Engineer: A lone tryptophan sits in this site on a helix-turn-helix domain protein from Rosistilla. The target sequence is MAVDTTVSRYRAALLQEAELEKRLIDARTERQICEKMLALRGGRGDDKSANRVHAEEVITKHADRLEPSDWEMLDSEFCTTGEAARYTGLSATSIKRYCDRGDFATKRSSMKRRLISTVSLVEFMINGKTEETS

The starting minibinder, 92 residues long, is QSEKEVKRAWNIAQVILKYLAKRASDNKELQEILKKMKKLAEENPYDIEVIKKIISVAIIILSALKKSQEDKGSFLIEVFEKLFEKLKKKLQ

Predicted complex (target, then binder):
């Protein structure tokens, strides 16, 4: 009774420990692979755009005010005027007017469509929440 | 080191975990990792080493999601990498 029960519990504990160690090793291995992949991209494309630097600043400064919809907008670096209108609640005409005034960072796609910096939109919405001007 | 920086990094980590849980909803292995990170955060609030681990895991998960779903996460991966380096220096 006593010795066999204690040995059985000891053996079960060893098996459980081995299983947890295996899962930890798997996760660490995946992390290391991803770190190498990220380092290769960072080293190869050390040309960071100003827009990416701006995004890092906005996220660092305002992360506690970003909602899930803001993060979804930031999933892509640029969006269309339609996507911007849906995100902000403004009309497409208003979005175009803001772009023309320089309120948002923009570029043209290869199809010559206007693309709007998502971090510019998120920052605009954050600033609108803290202060409103006409 | 400063309490303000640790609190900001903590809030960033929590928002990132919520975003990733939604983004990885169809991946059981990633969901298990995220669940473990959420429990670790709940048990160790404002712990600098936990914050660093969450950000590292976030980079891994976004990279894995990009591999399976093209380029949708590449912008955020680059932003998080820079953010992680800055937080790591500040949270020594």
């Amino acid at each position: 009774m006593a010795v066999d029960t204690t040995v059985s519990r000891y053996r079960a504990a060893l098996l459980q420990e081995a299983e947890l160690e295996k899962r930890l090793i798997d996760a660490r291995t995946e992390r290391q692979i991803c770190e190498k992949m990220l380092a290769l991209r960072g080293g190869r494309g050390d040309d960071k755009s100003a827009n990416r630097v701006h995004a890092e600043e906005v996220i660092t400064k305002h992360a506690d005010r970003l909602e899930p919809s803001d993060w979804e907008m930031l999933d892509s670096e640029f969006c269309t005027t339609g996507e911007a209108a849906r995100y902000t609640g403004l009309s497409a005409t208003s979005i175009k007017r803001y772009c023309d005034r320089g309120d948002f960072a923009t570029k043209r796609s290869s199809m010559k469509r206007r693309l709007i910096s998502t971090v510019s939109l998120v920052e605009f919405m954050i600033n609108g929440k803290t202060e409103e001007t006409s | 080191q400063s309490e303000k920086e640790v609190k900001r990094a903590w809030n960033i980590a929590q928002v990132i975990l919520k975003y990733l849980a939604k983004r990885a909803s169809d991946n059981k292995e990633l969901q298990e990792i995220l669940k473990k990170m959420k429990k670790l955060a709940e048990e160790n609030p404002y712990d600098i080493e936990v914050i660093k681990k969450i950000i590292s895991v976030a980079i891994i998960i976004l990279s894995a999601l990009k591999k399976s779903q093209e380029d949708k996460g590449s912008f955020l991966i680059e932003v998080f990498e820079k953010l992680f380096e800055k937080l790591k220096k500040k949270l020594q």

Analyst: Every structure and binding effect here is a computed estimate, presumably reasonable but not measured. Each candidate is compared with the parent sequence, the best design so far.

Engineer: I only have budget for improvements. Does E70K qualify? Binder Glu70 sits in a loop, without lasting target contact.

Analyst: It qualifies; predicted binding goes up, making this the parent sequence. Lys70 also lacks a partner. The pose shifts, bringing binder Phe75 against target Asn51, but the contacts don't clearly explain the gain.

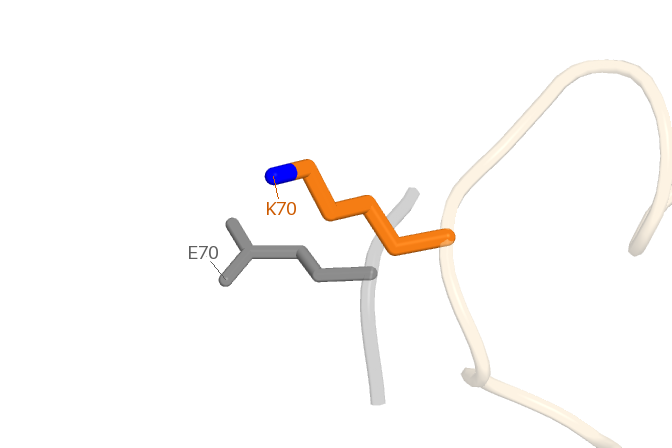
E70K has no target residue near enough to draw; close-ups show old side chains gray, new ones orange and target residues blue. Throughout, dashed lines are the polar contacts of just the one model drawn; the text goes by what most predictions agree on, which may be fewer bonds.

Engineer: Binder Ile12, in helix 1, rests on target Ala63. Will I12A engage the target more strongly?

Analyst: No, less strongly, by prediction, and no reliable pose emerges. Alanine is probably too small to fill that space.

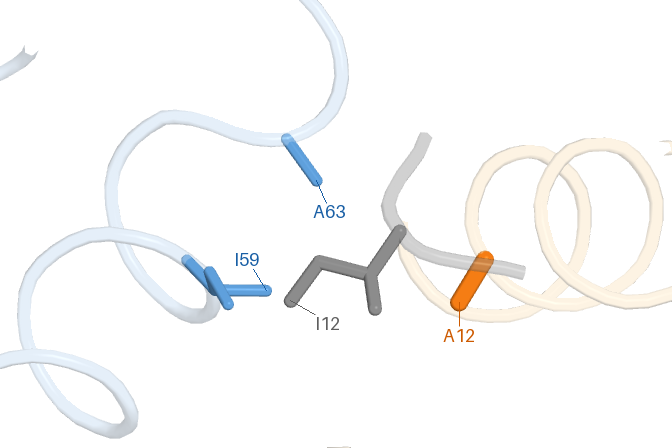
I12A beside target Ile59 and Ala63.

Engineer: Binder Lys82, in helix 4, grazes target Glu56. Does K82S disrupt association?

Analyst: No, modelled association is about unchanged, so the parent sequence stays. Ser82 hydrogen-bonds to target Glu56, but hydrogen bonds to target Thr60 and Asp75 disappear, perhaps cancelling the benefit.

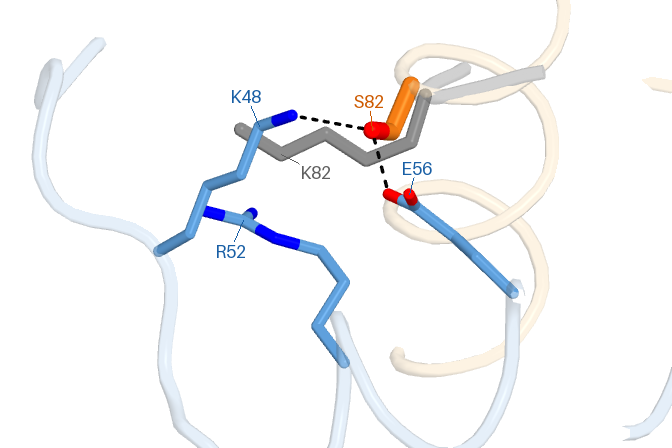
K82S near target Lys48, Arg52 and Glu56, with the old binder overlaid on the new pose.

Engineer: Binder Phe80, in helix 4, lies against target Trp71. Could F80I cost some grip?

Analyst: No, the predicted grip tightens, and F80I is kept. Ile80 only brushes the tryptophan, while binder Leu83 meets target Ile59. A smaller hydrophobic side chain may let the helix settle better.

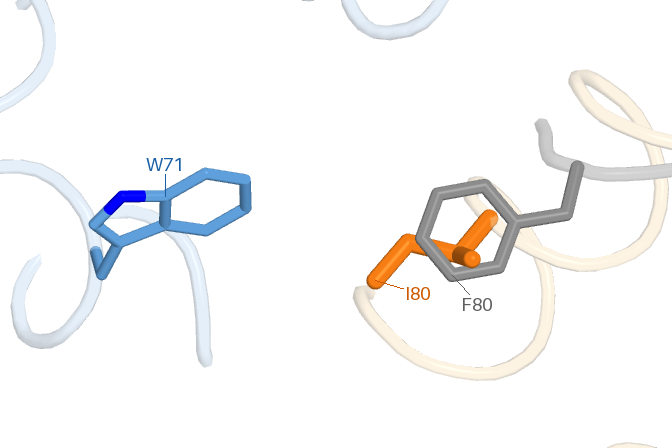
F80I beside target Trp71, with the old binder overlaid on the new pose.

Engineer: True or false: L83V, changing that leucine on target Ile59, would favor binding.

Analyst: True, as computed, and it carries forward. Val83 touches target Glu56 and Ile59, and binder Ile80 closes onto target Trp71. The shorter side chain plausibly allows a snugger fit.

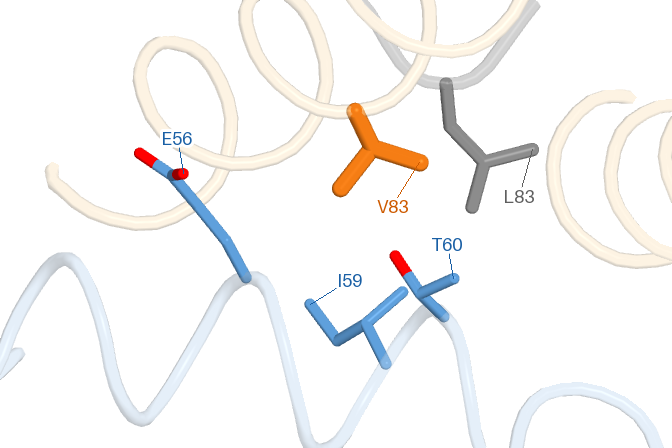
L83V with target Glu56, Ile59 and Thr60.

Engineer: In helix 1, binder Ile12 contacts target Thr60 and Ala63, and binder Lys22 skims target Pro68. Would I12L with K22V outcompete the parent sequence?

Analyst: Yes, it is predicted to, and both are kept. Leu12 lightly touches target Ile59, Thr60 and Ala63, Val22 has no stable contact, and binder Val79 shifts onto target Ile59. Repositioning may help, but neither mutation can take sole credit.

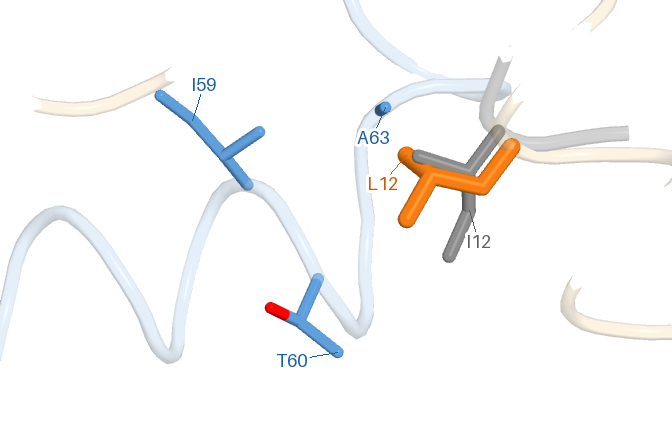
I12L with target Ile59, Thr60 and Ala63.

Engineer: Binder Phe75, in helix 4, nestles among target Arg52, Ala55, Ser76 and Glu77. Does F75M earn a place in my budget?

Analyst: It doesn't; predicted binding goes down. Met75 touches target Arg52, Leu74 and Glu77 and makes a backbone hydrogen bond with target Asp75. A flexible chain probably fills this spot less well than a flat ring.

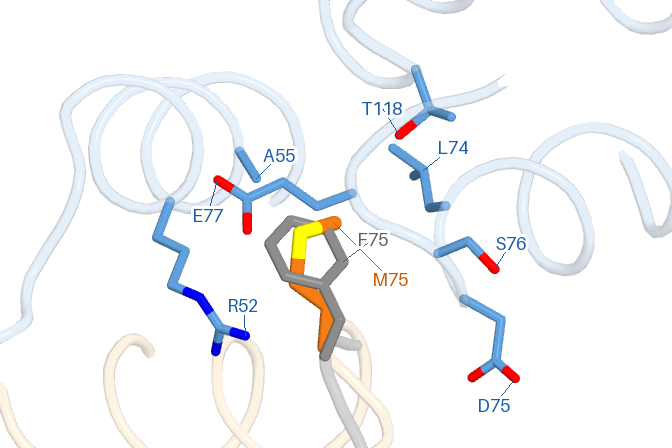
F75M among target Arg52, Ala55, Leu74, Asp75 and Glu77.

Engineer: Will F75N, replacing that same ring, give stronger engagement?

Analyst: No, it is expected to be far weaker, with no dependable pose. A small polar amide likely cannot replace the ring's packing.

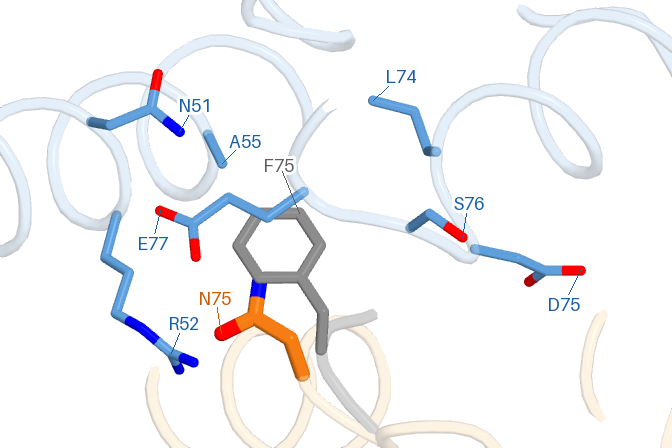
F75N overlaid on the earlier pose, near target Arg52, Ala55 and Glu77.

Engineer: Binder Leu76, in helix 4, sits on target Trp71 and Leu74. Does L76K disrupt association?

Analyst: Yes, severely in the prediction. Yet Lys76 keeps both neighbors, hydrogen-bonds to their backbones and forms a salt bridge with target Asp75. Stripping water from the charge may cost more than those bonds repay.

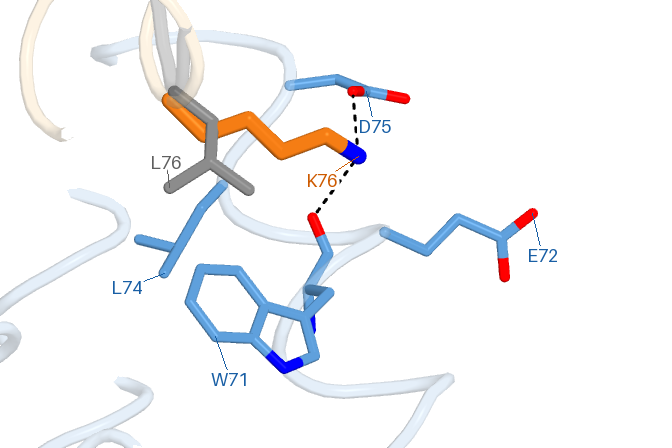
L76K with target Trp71, Leu74 and Asp75, the old binder overlaid on the new pose.

Engineer: Could F75Y with L76K, changing the ring by target Arg52 and the leucine on target Trp71, cost some grip?

Analyst: Yes, the modelled grip loosens greatly, leaving no trustworthy pose. L76K does badly alone, so tyrosine's own effect is unknown.

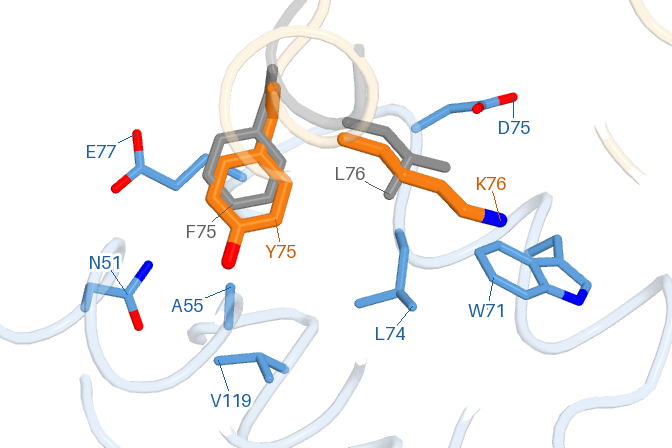
F75Y and L76K overlaid on the earlier pose, near target Ala55, Trp71 and Leu74.

Engineer: Binder Leu12 grazes target Ile59, Thr60 and Ala63; binder Leu76 still covers target Trp71 and Leu74. True or false: L12K with L76N would favor binding.

Analyst: False; the pair is predicted to disfavor it strongly. Lys12 hydrogen-bonds to target Thr60's backbone, and Asn76 to target Trp71, Leu74 and Asp75. Polar bonds seem a poor trade for leucine packing here, though the two effects can't be separated.

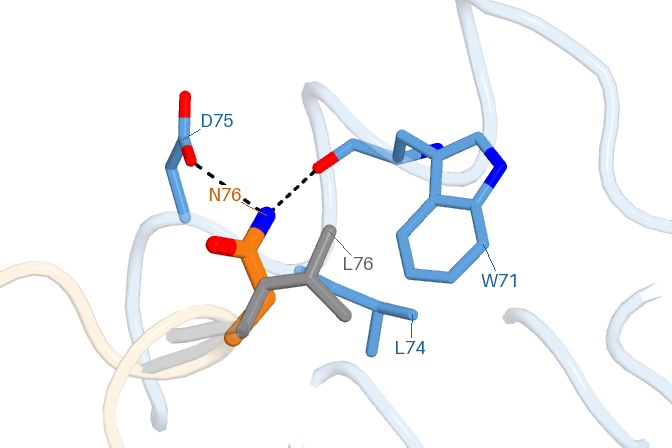
L76N with target Trp71, Leu74 and Asp75, the old binder overlaid on the new pose.

Engineer: Would F75D, replacing the ring between target Arg52 and Glu77, outcompete the parent sequence?

Analyst: No, this candidate is expected to lose badly, and its pose is uncertain. Aspartate gives up the aromatic surface and may be repelled by target Glu77.

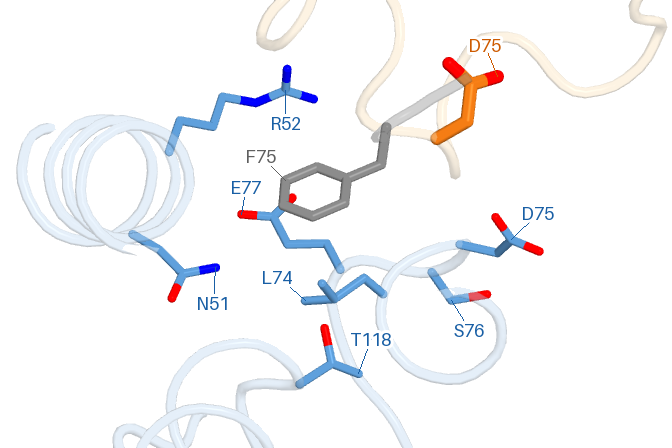
F75D overlaid on the earlier pose, near target Arg52, Asp75 and Glu77.

Engineer: Binder Val15, in helix 1, touches target Ala63 and Asp64; binder Val79, in helix 4, touches target Ala55, Glu56 and Ile59. Does V15S with V79L qualify for my budget?

Analyst: It qualifies; computed binding goes up, and both join the parent sequence. Ser15 hydrogen-bonds to target Trp71 and the backbones of target Ala63 and Leu66. Leu79 keeps valine's partners, while binder Arg8 and Asn11 gain contacts. Serine may satisfy exposed polar groups while leucine fills more space, but neither is tested alone.

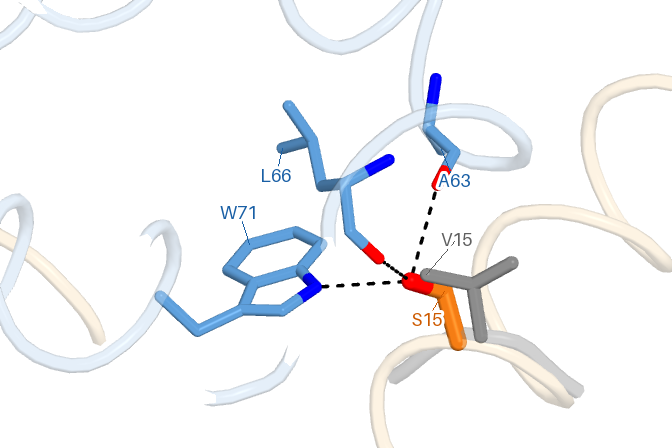
V15S with target Ala63, Leu66 and Trp71, the old binder overlaid on the new pose.

Engineer: Binder Lys66, in a loop, has no regular partner; binder Glu78, in helix 4, forms a salt bridge with target Arg52. Will K66H with E78A engage more strongly?

Analyst: No, about as strongly by prediction, so neither is kept. Ala78 only skims the arginine, but His66 hydrogen-bonds to target Asp75 and binder Glu81 pairs with target Arg28, possibly compensating.

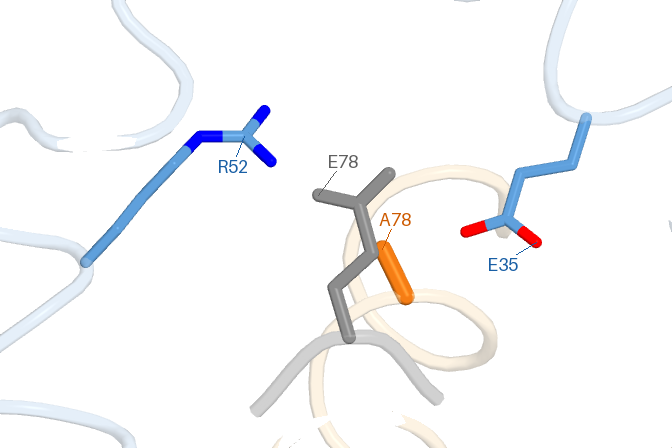
E78A near target Glu35 and Arg52.

Engineer: Binder Ile80 now just brushes target Trp71. Does I80T disrupt association?

Analyst: Yes, predicted association falls sharply. Thr80 holds no lasting target contact, and the pose shifts. So slight a contact hardly explains the drop; this position may need hydrophobic bulk to support the binder's own packing.

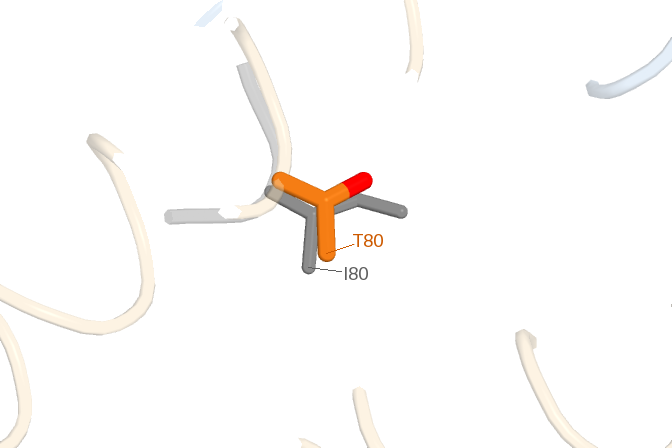
I80T, with the old binder overlaid on the new pose and no target residue near enough to draw.

Engineer: Binder Lys67, in a loop, makes no consistent target contact. Could K67F cost some grip?

Analyst: No, the modelled grip stays about as before, and the parent sequence stands. Phe67 finds no steady partner either, which probably explains it.

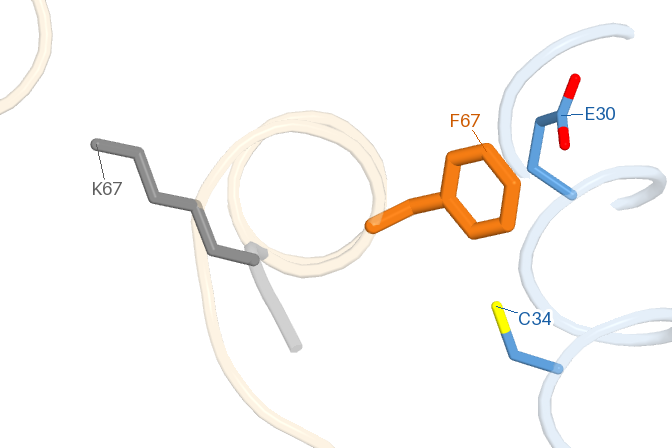
K67F near target Glu30 and Cys34, with the old binder overlaid on the new pose.

Engineer: Binder Ile33, in helix 2, meets target Leu24; binder Phe75 now meets target Arg52, Leu74, Ser76 and Glu77. True or false: I33L with F75W would favor binding.

Analyst: False; the pair disfavors predicted binding. Leu33 loses its contact, while Trp75 lies against target Arg52, Ala55, Ser76 and Glu77 and hydrogen-bonds to target Leu74's backbone. The larger ring may displace the binder, but either mutation could be responsible.

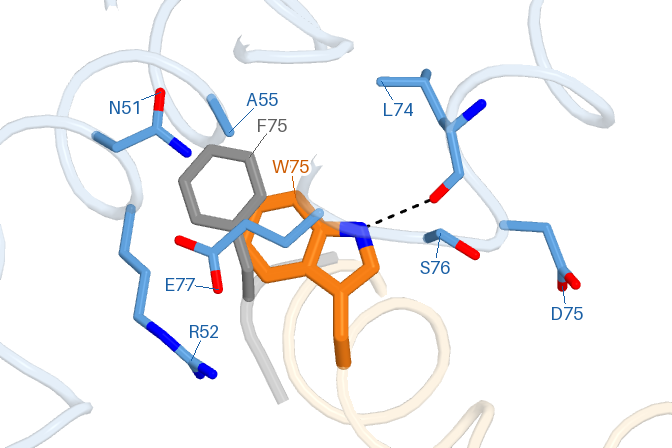
F75W among target Arg52, Ala55, Leu74, Ser76 and Glu77.

Engineer: Which design comes out best overall?

Analyst: The one carrying I12L, V15S, K22V, E70K, V79L, F80I and L83V. It is predicted to bind far better than the start, with a confidently modelled interface. Its sequence is QSEKEVKRAWNLAQSILKYLAVRASDNKELQEILKKMKKLAEENPYDIEVIKKIISVAIIILSALKKSQKDKGSFLIELIEKVFEKLKKKLQ

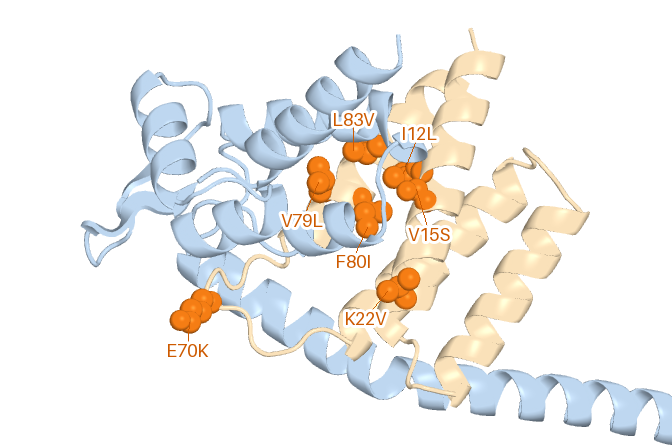
The final complex, with the target pale blue, the binder pale orange and side chains that differ from the start as orange spheres.

Engineer: What does this target want from a binder?

Analyst: The predictions favor hydrophobic packing from helices 1 and 4 around target Trp71, Leu74 and Ile59. On the binder, that means phenylalanine at 75, leucine at 76, isoleucine at 80, valine at 83 and a sizeable aliphatic residue at 12. A hydrogen-bonding serine at 15 is favored together with leucine at 79. Binder Arg23, Glu78 and Lys86 add salt bridges to target Asp75, Arg52 and Glu56 respectively, though their individual worth is untested.

The predictions argue against alanine at binder position 12, methionine, asparagine or aspartate at 75, lysine at 76 and threonine at 80. At 75 and 76 especially, extra hydrogen bonds don't appear to make up for losing a well-fitted hydrophobic side chain.